# Mutating a minibinder against a RelE/ParE family toxin

The target was a type II toxin-antitoxin system RelE/ParE family toxin from *Aurantimicrobium*, possibly a single domain of it.

Target sequence: MTTTIPWIFYVSEVGRPVVQREIEKLKLDRYELVVFERVLLRLEAQDSTWHDSTYLGREIWEARIRLINRQVRVLYSMELEERIHLALLAAVKKTQKVPQQWITLALARRSSWRSRMDERD

Starting binder sequence: DKEVDKLLKKAEKAVQKFQESGSTKDLKKFIKILEKLLKVDPNNLEAQQLLIYAKNQLKKHEEEEEKEEEEQ

Structure prediction before any mutation:
């Protein structure tokens, strides 16, 4: 039986739900939200297809959500001790390559998250 | 360290090749590189994440092959 790896969305040091707000800014319609949630659920269940995610290097992954009119990406890390997908950034991708600035921001957010987790132990 | 870095670079290229082709052949090559890397550095978090991904993809490929055999 495959275990699940649930999603946690990055929250800033002062408690702001920055990734949730990034997703809200996408203004996903009802159909788009269903597709978005299905991709995340497949990853959570460890039942993703090889099209659902891409490894970007430096322990950063992108979840690939292909909507009718646009491509959405959720950059995330797999935090193995916590057994979660940590969502670090959500945005509309307008080119074939994920911008380096997105990877840089994701790395910074992951570092901030990890430092707070170490302190809570 | 240099060996771990070289194996990680090979693994990154192999996952890209698998993600371009979707083939079981490329997936199995990717897994072999990861197993070699984890033999050298068993606690490598990047390699562990990649192996989890690769094994899940191999399971899905095996499930597709079983369905095709039942149809024949």
């Amino acid at each position: 039986m495959t275990t699940t790896i649930p999603w946690i969305f990055y929250v800033s040091e002062v408690g702001r739900p920055v990734v949730q707000r990034e997703i809200e800014k996408l203004k996903l319609d009802r159909y788009e939200l269903v597709v978005f949630e299905r991709v995340l659920l497949r990853l959570e269940a460890q039942d993703s297809t090889w099209h659902d995610s891409t490894y970007l290097g430096r322990e950063i992954w992108e979840a690939r959500i292909r909507l009718i009119n646009r491509q959405v990406r959720v950059l995330y890390s797999m935090e193995l001790e916590e057994r979660i997908h940590l969502a670090l950034l959500a945005a509309v991708k307008k080119t074939q390559k994920v911008p380096q600035q997105w990877i840089t921001l994701a790395l910074a957010r992951r570092s901030s998250w990890r430092s707070r987790m170490d302190e809570r132990d | 360290d240099k060996e771990v870095d070289k194996l990680l670079k090979k693994a990154e290229k192999a996952v890209q090749k698998f993600q371009e082709s979707g083939s079981t052949k490329d997936l199995k090559k990717f897994i072999k590189i990861l197993e070699k890397l984890l033999k050298v550095d068993p606690n490598n978090l990047e390699a562990q994440q990649l192996l989890i991904y690769a094994k899940n993809q191999l399971k899905k490929h095996e499930e597709e092959e079983e369905k095709e055999e039942e149809e024949q």

Every structure and binding effect described here was predicted by computation rather than measured.

## p.Gln49Tyr/p.Gln57Thr

With p.Gln49Tyr/p.Gln57Thr, the binder was predicted to bind far more weakly than the starting design. Both glutamines lay on its third helix. Gln49 had hydrogen-bonded to the target's Glu59, Trp61 and Met78 backbone, while Gln57 had bonded to target Ser48 and the Trp50 backbone. The variant had no reliable binding pose. A bulky ring and a short, branched side chain may both be poor substitutes for a long, flexible amide.

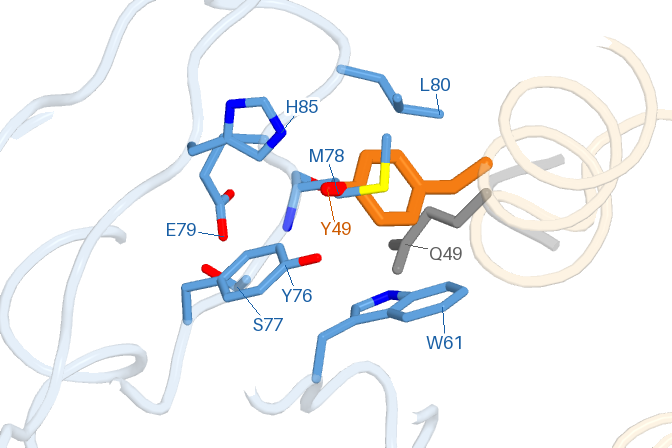
Binder p.Gln49Tyr overlaid on the earlier pose near target Trp61, Met78 and Leu80, with the old side chain gray, the new one orange and target residues blue. These views use one predicted model apiece and draw its polar contacts as dashes; the text counts only contacts that most of the models share.

## p.Ile52Thr/p.Asn56Glu

Predicted binding was much weaker after p.Ile52Thr/p.Asn56Glu. On the binder's third helix, Ile52 had only grazed the target's Gln46, Met78 and Leu80, and Asn56 had hydrogen-bonded to Gln46. No convincing complex emerged. Glutamate cannot donate hydrogen bonds as asparagine does, and its charge may suit the neighborhood of target Asp47 poorly.

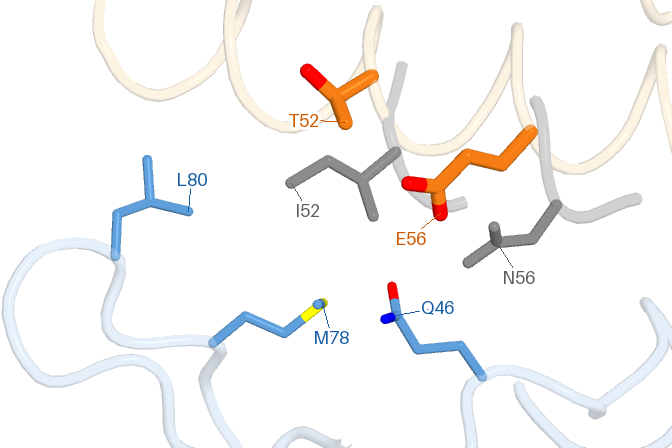
Binder p.Ile52Thr/p.Asn56Glu with target Gln46, Met78 and Leu80.

## p.Val15Ile/p.Glu20Leu/p.Tyr53Asp

The p.Val15Ile/p.Glu20Leu/p.Tyr53Asp variant was expected to be a far weaker binder. In the binder's first helix, Val15 had rested against target Tyr55 and Glu20 had brushed target Trp50. In its third, Tyr53 had packed against target Trp61. The variant could not be placed reliably. Trading that aromatic ring for a small, charged group was the likeliest cause, though it was not tested alone.

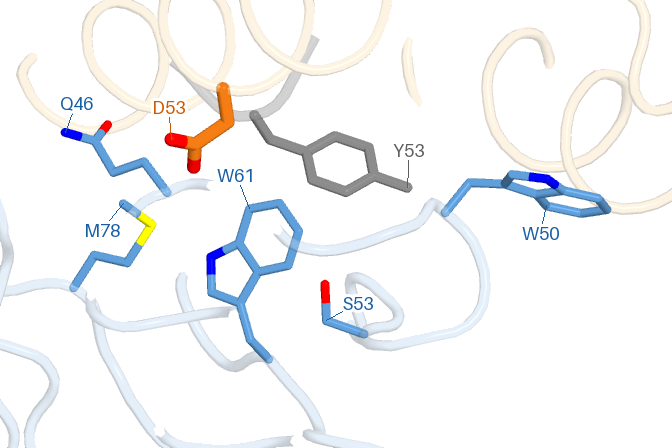
Binder p.Tyr53Asp overlaid on the earlier pose near target Trp50, Ser53 and Trp61.

## p.Ser21Thr/p.Leu50Met

The binder carrying p.Ser21Thr/p.Leu50Met was predicted to bind more tightly and became the best design so far, so both mutations were carried forward. Its Thr21, like the serine, hardly met target Trp50. Its Met50 packed against the target's Tyr55 and Trp61, as the leucine had.

The differences appeared elsewhere. Binder Gln19 and Glu46 gained hydrogen bonds to the backbone of target Trp50 and Arg58, respectively. Binder Leu45 settled against target Glu59, while binder Val15 lost its packing on target Tyr55. Flexible, unbranched methionine may have let the helices seat better, but neither mutation was isolated.

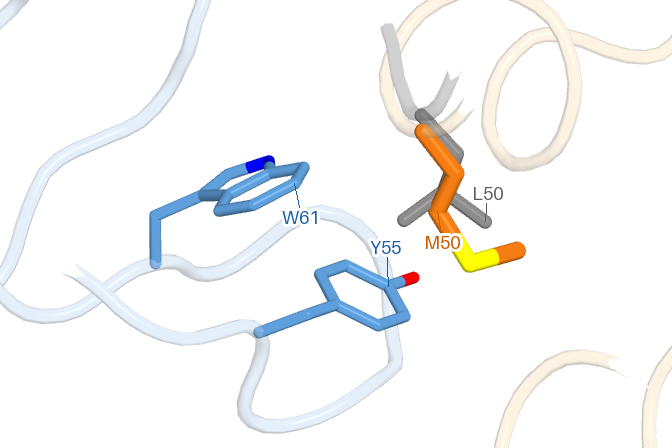
Binder p.Leu50Met with target Tyr55 and Trp61.

## p.Leu45Arg/p.Glu46Ala

Predicted binding was stronger with p.Leu45Arg/p.Glu46Ala, and this variant became the best design so far. On the binder's third helix, Leu45 had simply leaned on target Glu59, whereas arginine formed a salt bridge with it, despite lying near the like-charged target Arg114. Binder Ala46 gave up the glutamate's hydrogen bonds to target Tyr55 and the Arg58 backbone, and binder Gln19 lost its bond to the target's Trp50 backbone. Together, the mutations added a positive charge and removed a negative one beside an acidic target residue, which plausibly outweighed those losses.

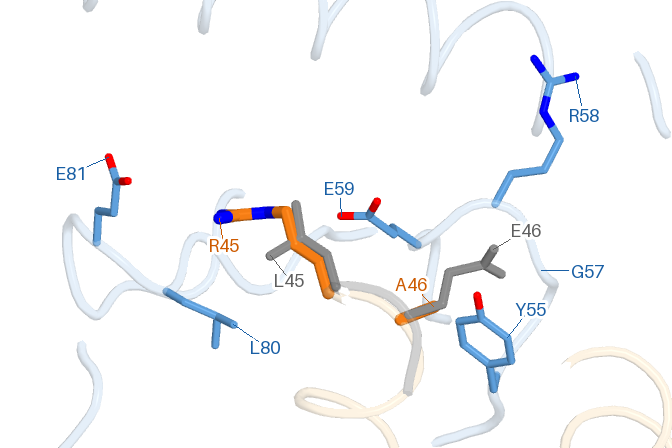
Binder p.Leu45Arg/p.Glu46Ala with target Tyr55, Arg58 and Glu59.

## p.Gln19Leu/p.Gln49Trp

Adding p.Gln19Leu/p.Gln49Trp made predicted binding far weaker than for the best design so far. Binder Gln19, on the first helix, had bonded to the target's Ser53 backbone and packed against Thr54. Binder Gln49 had fitted among the target's Glu59, Trp61, Met78 and Leu80, hydrogen-bonding to Glu59 and Trp61. No dependable pose remained. Tryptophan may have been too large for that site, and leucine offered no polar group.

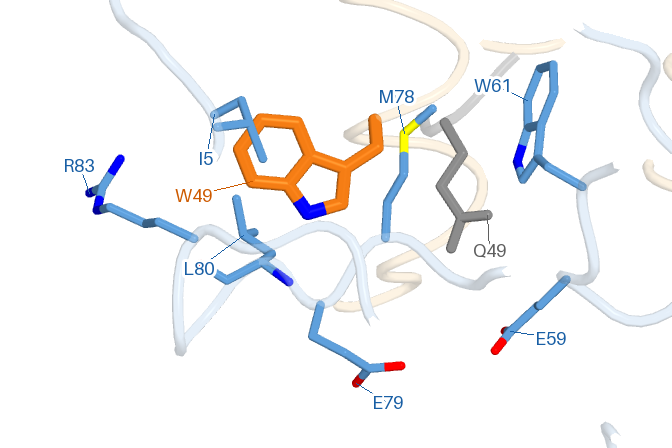
Binder p.Gln49Trp with target Glu59, Trp61, Met78 and Leu80.

## p.Glu12Trp/p.Gln19Leu/p.Gln57Met

A much weaker binder was expected from p.Glu12Trp/p.Gln19Leu/p.Gln57Met. The binder's Glu12, on the first helix, had lain against target Tyr55, and its Gln19 and Gln57 had hydrogen-bonded to the target's backbone. The variant's position on the target was uncertain. Methionine is about as long as glutamine but lacks its amide, so it probably could not hold the target's Ser48 and Trp50. The other mutations may also have contributed.

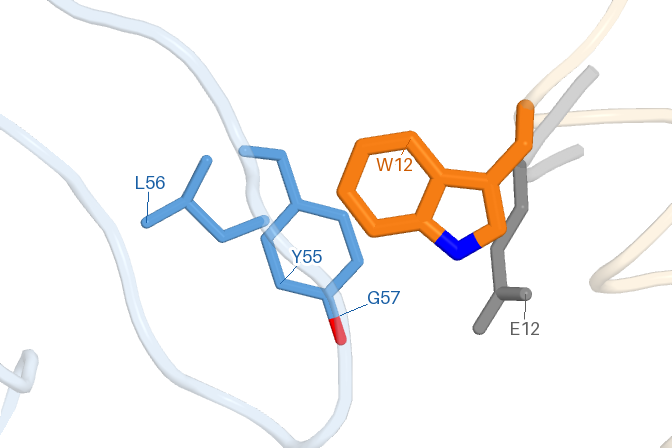
Binder p.Glu12Trp overlaid on the earlier pose near target Tyr55, Leu56 and Gly57.

## p.Gln19Pro/p.Ile52Val

The p.Gln19Pro/p.Ile52Val variant was predicted to bind far more weakly. Binder Pro19 packed against target Trp50 in place of the glutamine's contacts with target Ser53 and Thr54, and binder Val52 made no lasting contact. Binder Arg45 gained a salt bridge to target Glu79, and binder Tyr53 a hydrogen bond to the target's Ser53 backbone, but these did not compensate. Proline lacks a backbone NH and may have disturbed the first helix.

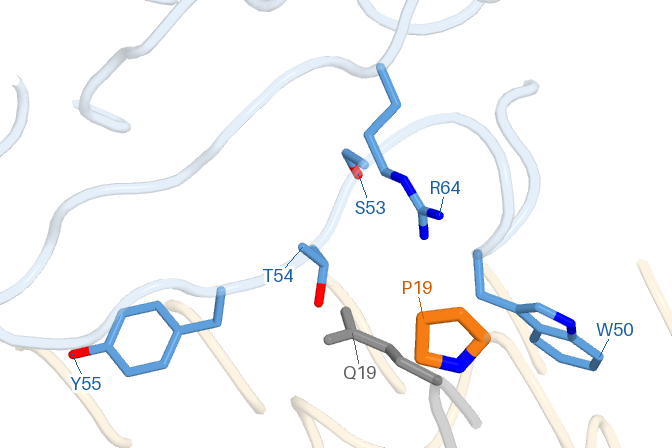
Binder p.Gln19Pro with target Trp50, Ser53 and Thr54.

## p.Gln19Phe/p.Met50Trp

Predicted binding became much weaker with p.Gln19Phe/p.Met50Trp. Large rings replaced the binder's Gln19, beside target Ser53 and Thr54, and its Met50, against target Tyr55 and Trp61. No credible pose was found. Aromatic residues often pack well together, but here the added bulk may have held the binder away from the target.

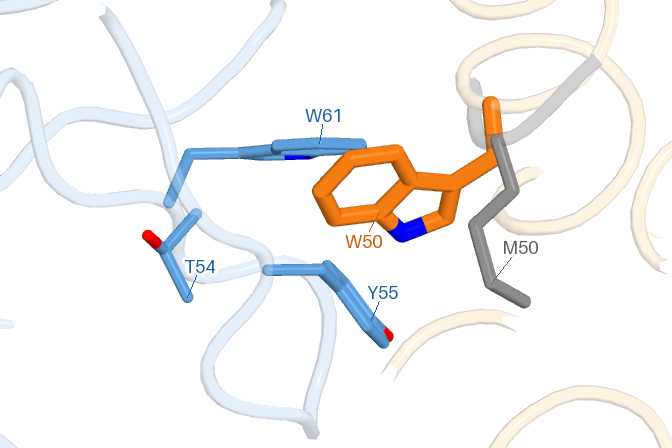
Binder p.Met50Trp overlaid on the earlier pose near target Thr54, Tyr55 and Trp61.

## p.Glu12Gln/p.Met50Phe

With p.Glu12Gln/p.Met50Phe, the design was expected to be a far weaker binder. Both binder positions had packed against target Tyr55, and Met50 had also met target Trp61. The variant lacked a reliable pose. Glutamine preserves glutamate's shape, so the rigid ring at position 50 was the more likely problem, although the lost charge could also have mattered.

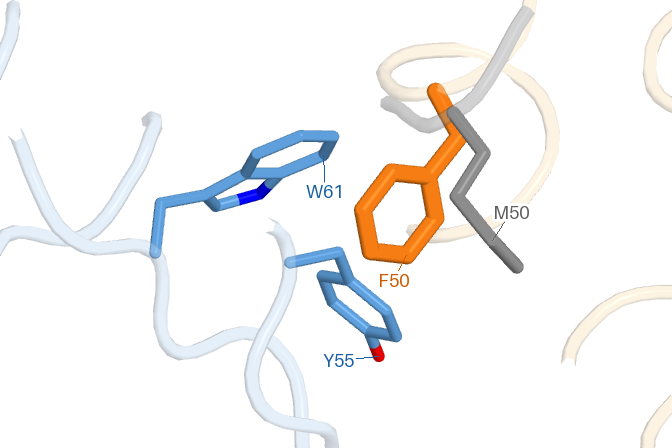
Binder p.Met50Phe overlaid on the earlier pose near target Tyr55 and Trp61.

## p.Val15Ala/p.Gln16Asn/p.Gln49Met

The binder was predicted to bind much more weakly after p.Val15Ala/p.Gln16Asn/p.Gln49Met. Its Val15 had been packing against target Tyr55, while its Gln16 had no persistent contact. The complex could not be modelled with confidence. Methionine at binder position 49 was close to glutamine in size but could not reproduce its hydrogen bonds to target Glu59 and Trp61, suggesting that fit alone was insufficient. The smaller Ala15 may have cost packing too.

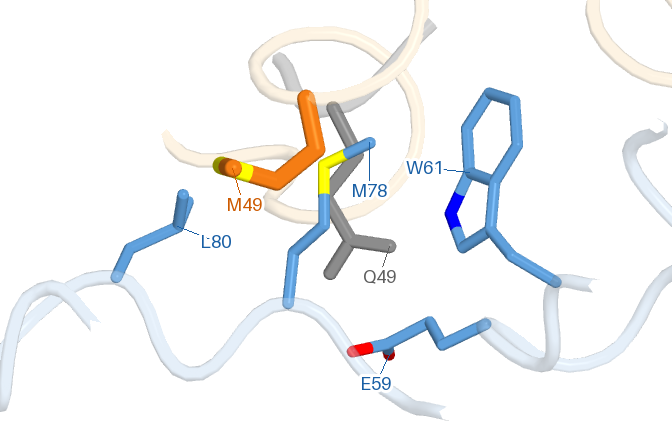
Binder p.Gln49Met overlaid on the earlier pose near target Glu59, Trp61, Met78 and Leu80.

## p.Gly22Phe/p.Asn56Lys

For p.Gly22Phe/p.Asn56Lys, predicted binding was far weaker. Gly22 sat in a binder loop, just skimming target Trp50. Binder Asn56, in the best design so far, bonded to the side chain and backbone of target Ser48. No trustworthy pose resulted. Glycine allows backbone turns that other residues resist, and lysine may have been too long to replace asparagine.

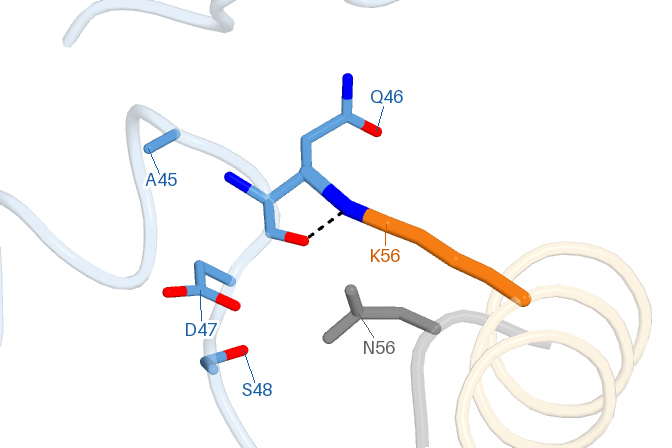
Binder p.Asn56Lys with target Gln46, Asp47 and Ser48.

## p.Glu20Ser/p.Asn56Lys/p.Lys59Phe

The p.Glu20Ser/p.Asn56Lys/p.Lys59Phe variant was expected to be a much weaker binder. Its Lys56 bonded to target Gln46 instead of Ser48, while its Ser20 and Phe59 lost faint contacts with target Trp50 and Thr2. Binder Gln19 and Tyr53 gained hydrogen bonds to the target's backbone, but binder Gln49 stopped packing against target Glu59, Met78 and Leu80. The longer side chain at position 56 may have shifted the third helix, loosening a site two turns away.

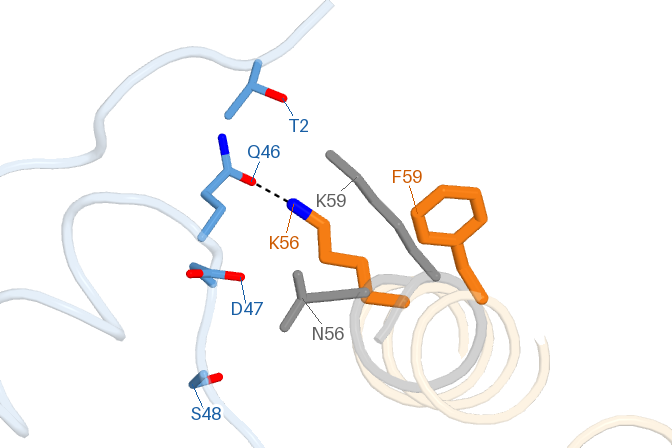
Binder p.Asn56Lys/p.Lys59Phe with target Thr2, Gln46, Asp47 and Ser48.

## p.Arg45Lys/p.Met50Leu/p.Tyr53His

Introducing p.Arg45Lys/p.Met50Leu/p.Tyr53His gave far weaker predicted binding. These binder positions had supplied the salt bridge to target Glu59 and packing against target Tyr55 and Trp61. The variant had no well-defined pose. Leucine had been compatible with a pose in the starting design, so suspicion fell more on the shorter lysine, the smaller and more polar histidine, or the combination.

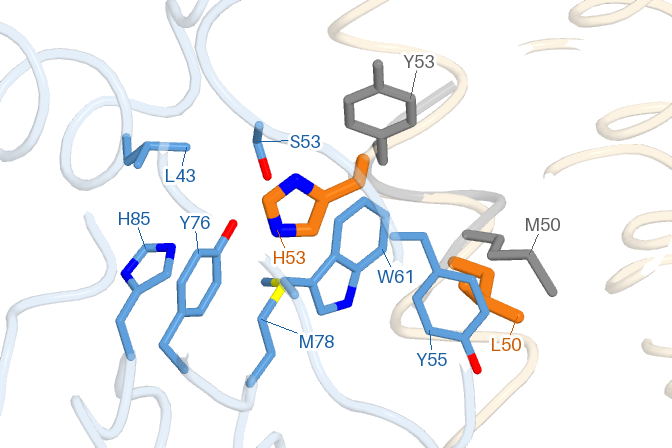
Binder p.Met50Leu/p.Tyr53His with target Ser53, Tyr55, Trp61 and Met78.

## p.Glu20Arg/p.Gln48Arg

Predicted binding was essentially unchanged by p.Glu20Arg/p.Gln48Arg, and the mutations were not kept. Binder Arg20 grazed target Trp50 as the glutamate had, and binder Arg48, on the third helix, retained the glutamine's packing against target Leu80. Neither formed a salt bridge, suggesting that extra positive charge offered little without a partner.

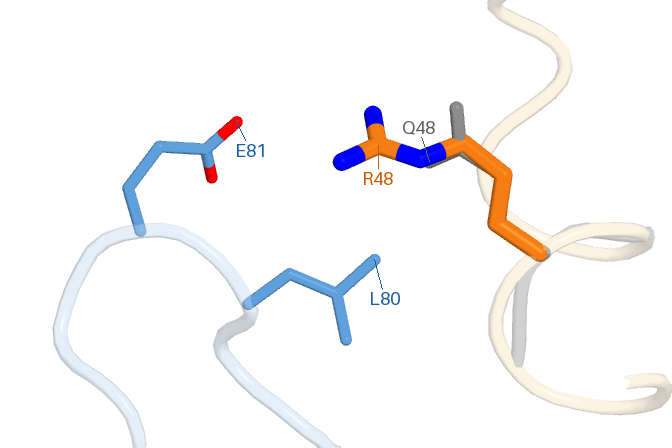
Binder p.Gln48Arg with target Leu80 and Glu81.

## p.Gly22Thr/p.Met50Ile/p.Gln57His

The design bearing p.Gly22Thr/p.Met50Ile/p.Gln57His was predicted to bind far more weakly. It altered the binder's loop glycine, its methionine against target Tyr55 and Trp61, and its glutamine bonded to target Ser48 and Trp50. No pose was convincing. Histidine can form hydrogen bonds, but perhaps not with glutamine's geometry, and either branched replacement could also have fitted poorly.

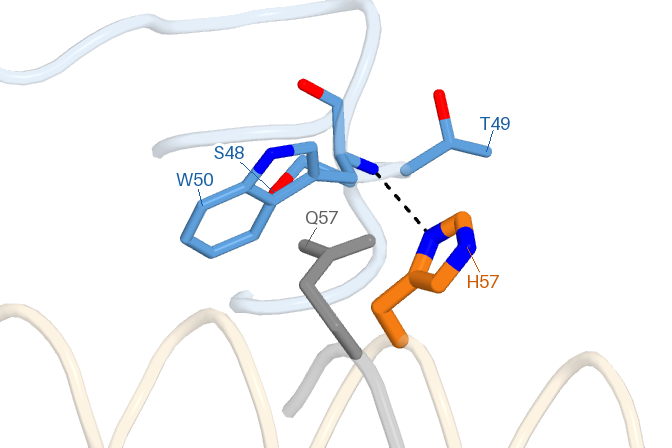
Binder p.Gln57His with target Ser48, Thr49 and Trp50.

## p.Phe18Tyr/p.Gln19Ser/p.Glu63Arg

With p.Phe18Tyr/p.Gln19Ser/p.Glu63Arg, the variant was expected to be a stronger binder and became the best design so far. On the binder's third helix, Glu63 had sat near the like-charged target Asp47, and arginine turned that pairing into a salt bridge. On the first helix, Tyr18 kept the phenylalanine's packing against target Trp50.

Binder Ser19 still packed against target Thr54 but lost the hydrogen bond to the target's Ser53 backbone, which binder Tyr53 now made. Binder Gln57 also stopped packing against target Trp50. The charge reversal was the clearest explanation, though it was not isolated. Evidently the bond from position 19 was dispensable in this setting.

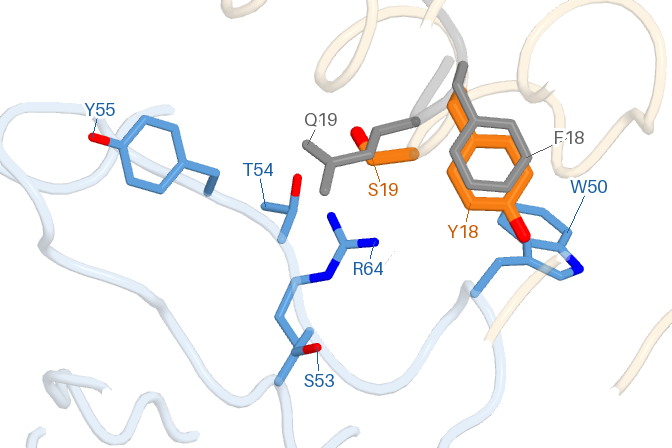
Binder p.Phe18Tyr/p.Gln19Ser with target Trp50, Ser53 and Thr54.

## p.Gly22Ile/p.Arg45Gln

Predicted binding was much weaker for p.Gly22Ile/p.Arg45Gln. Neutral binder Gln45 lost the salt bridge and scarcely reached target Glu59. Binder Ile22 packed against target Trp50, but the binder's Val15, Tyr18 and Ser19 lost their packing on target Tyr55, Trp50 and Thr54, respectively. Binder Gln48 and Gln49 gained contacts with target Leu80 and Met78, to no avail. The isoleucine may have pried the first helix away, compounding the lost charge pair.

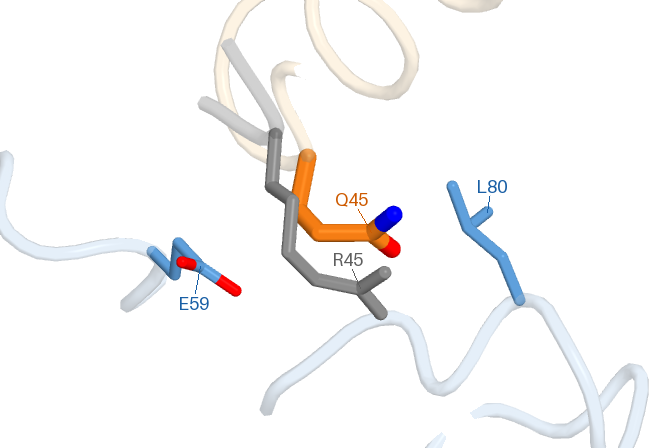
Binder p.Arg45Gln with target Glu59 and Leu80.

## p.Leu51Tyr/p.Tyr53Phe

The p.Leu51Tyr/p.Tyr53Phe variant was predicted to bind about as tightly as the best design so far and was not retained. Binder position 51 made no sustained target contact with either residue. Binder Phe53 lost the hydrogen bond to the target's Ser53 backbone but still packed against target Trp61, suggesting that the ring mattered more than its hydroxyl.

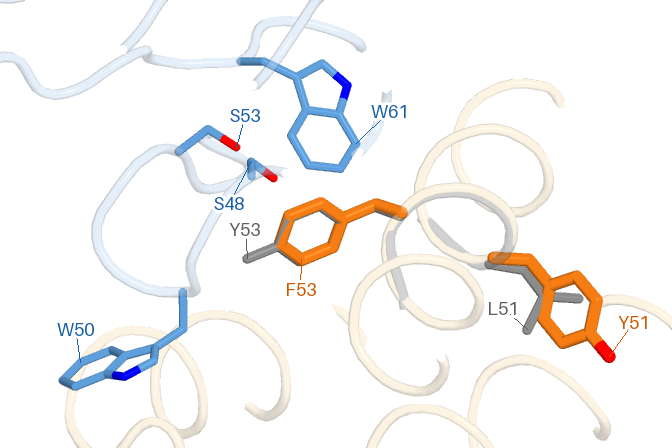
Binder p.Leu51Tyr/p.Tyr53Phe with target Trp50, Ser53 and Trp61.

## The resulting design

The best design overall carried p.Phe18Tyr/p.Gln19Ser/p.Ser21Thr/p.Leu45Arg/p.Glu46Ala/p.Leu50Met/p.Glu63Arg. It was predicted to bind far more tightly than the starting design, with a confidently modelled interface.

Final binder sequence: DKEVDKLLKKAEKAVQKYSETGSTKDLKKFIKILEKLLKVDPNNRAAQQMLIYAKNQLKKHEREEEKEEEEQ

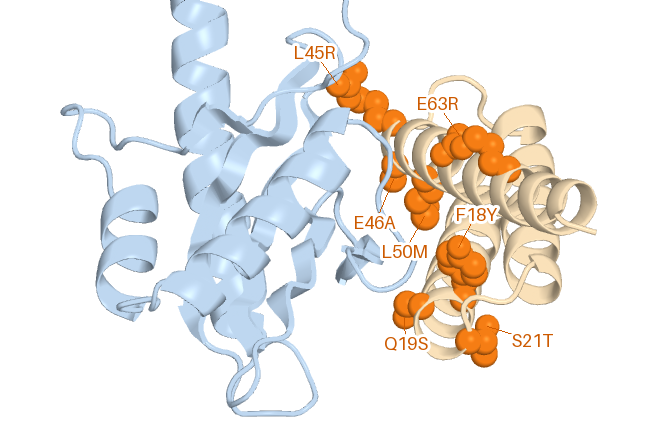
The whole final complex, with the target pale blue, the binder pale orange and side chains that differ from the start as orange spheres.

## What this target wants from a binder

The predictions favored nonpolar packing against the target's aromatic residues. Binder position 50 suited flexible methionine against target Tyr55 and Trp61, and position 53 suited tyrosine or phenylalanine against Trp61. From the first helix, binder Glu12 and Val15 covered target Tyr55, an aromatic residue at 18 met target Trp50, and a small serine at 19 met target Thr54.

They also favored keeping the binder's amides: Gln49 for target Glu59 and Trp61, Asn56 for target Gln46 or Ser48, and Gln57 for target Ser48 and the Trp50 backbone. Positive charge was favored where it had an acidic partner, with binder Arg45 facing target Glu59, and binder Lys60 and Arg63 facing target Asp47.

The predictions argued against replacing those amides or the loop's Gly22, and against rings at binder position 50, leucine, phenylalanine or proline at 19, and aspartate or histidine at 53. Because every variant combined mutations, these preferences remain inferences about predicted binding.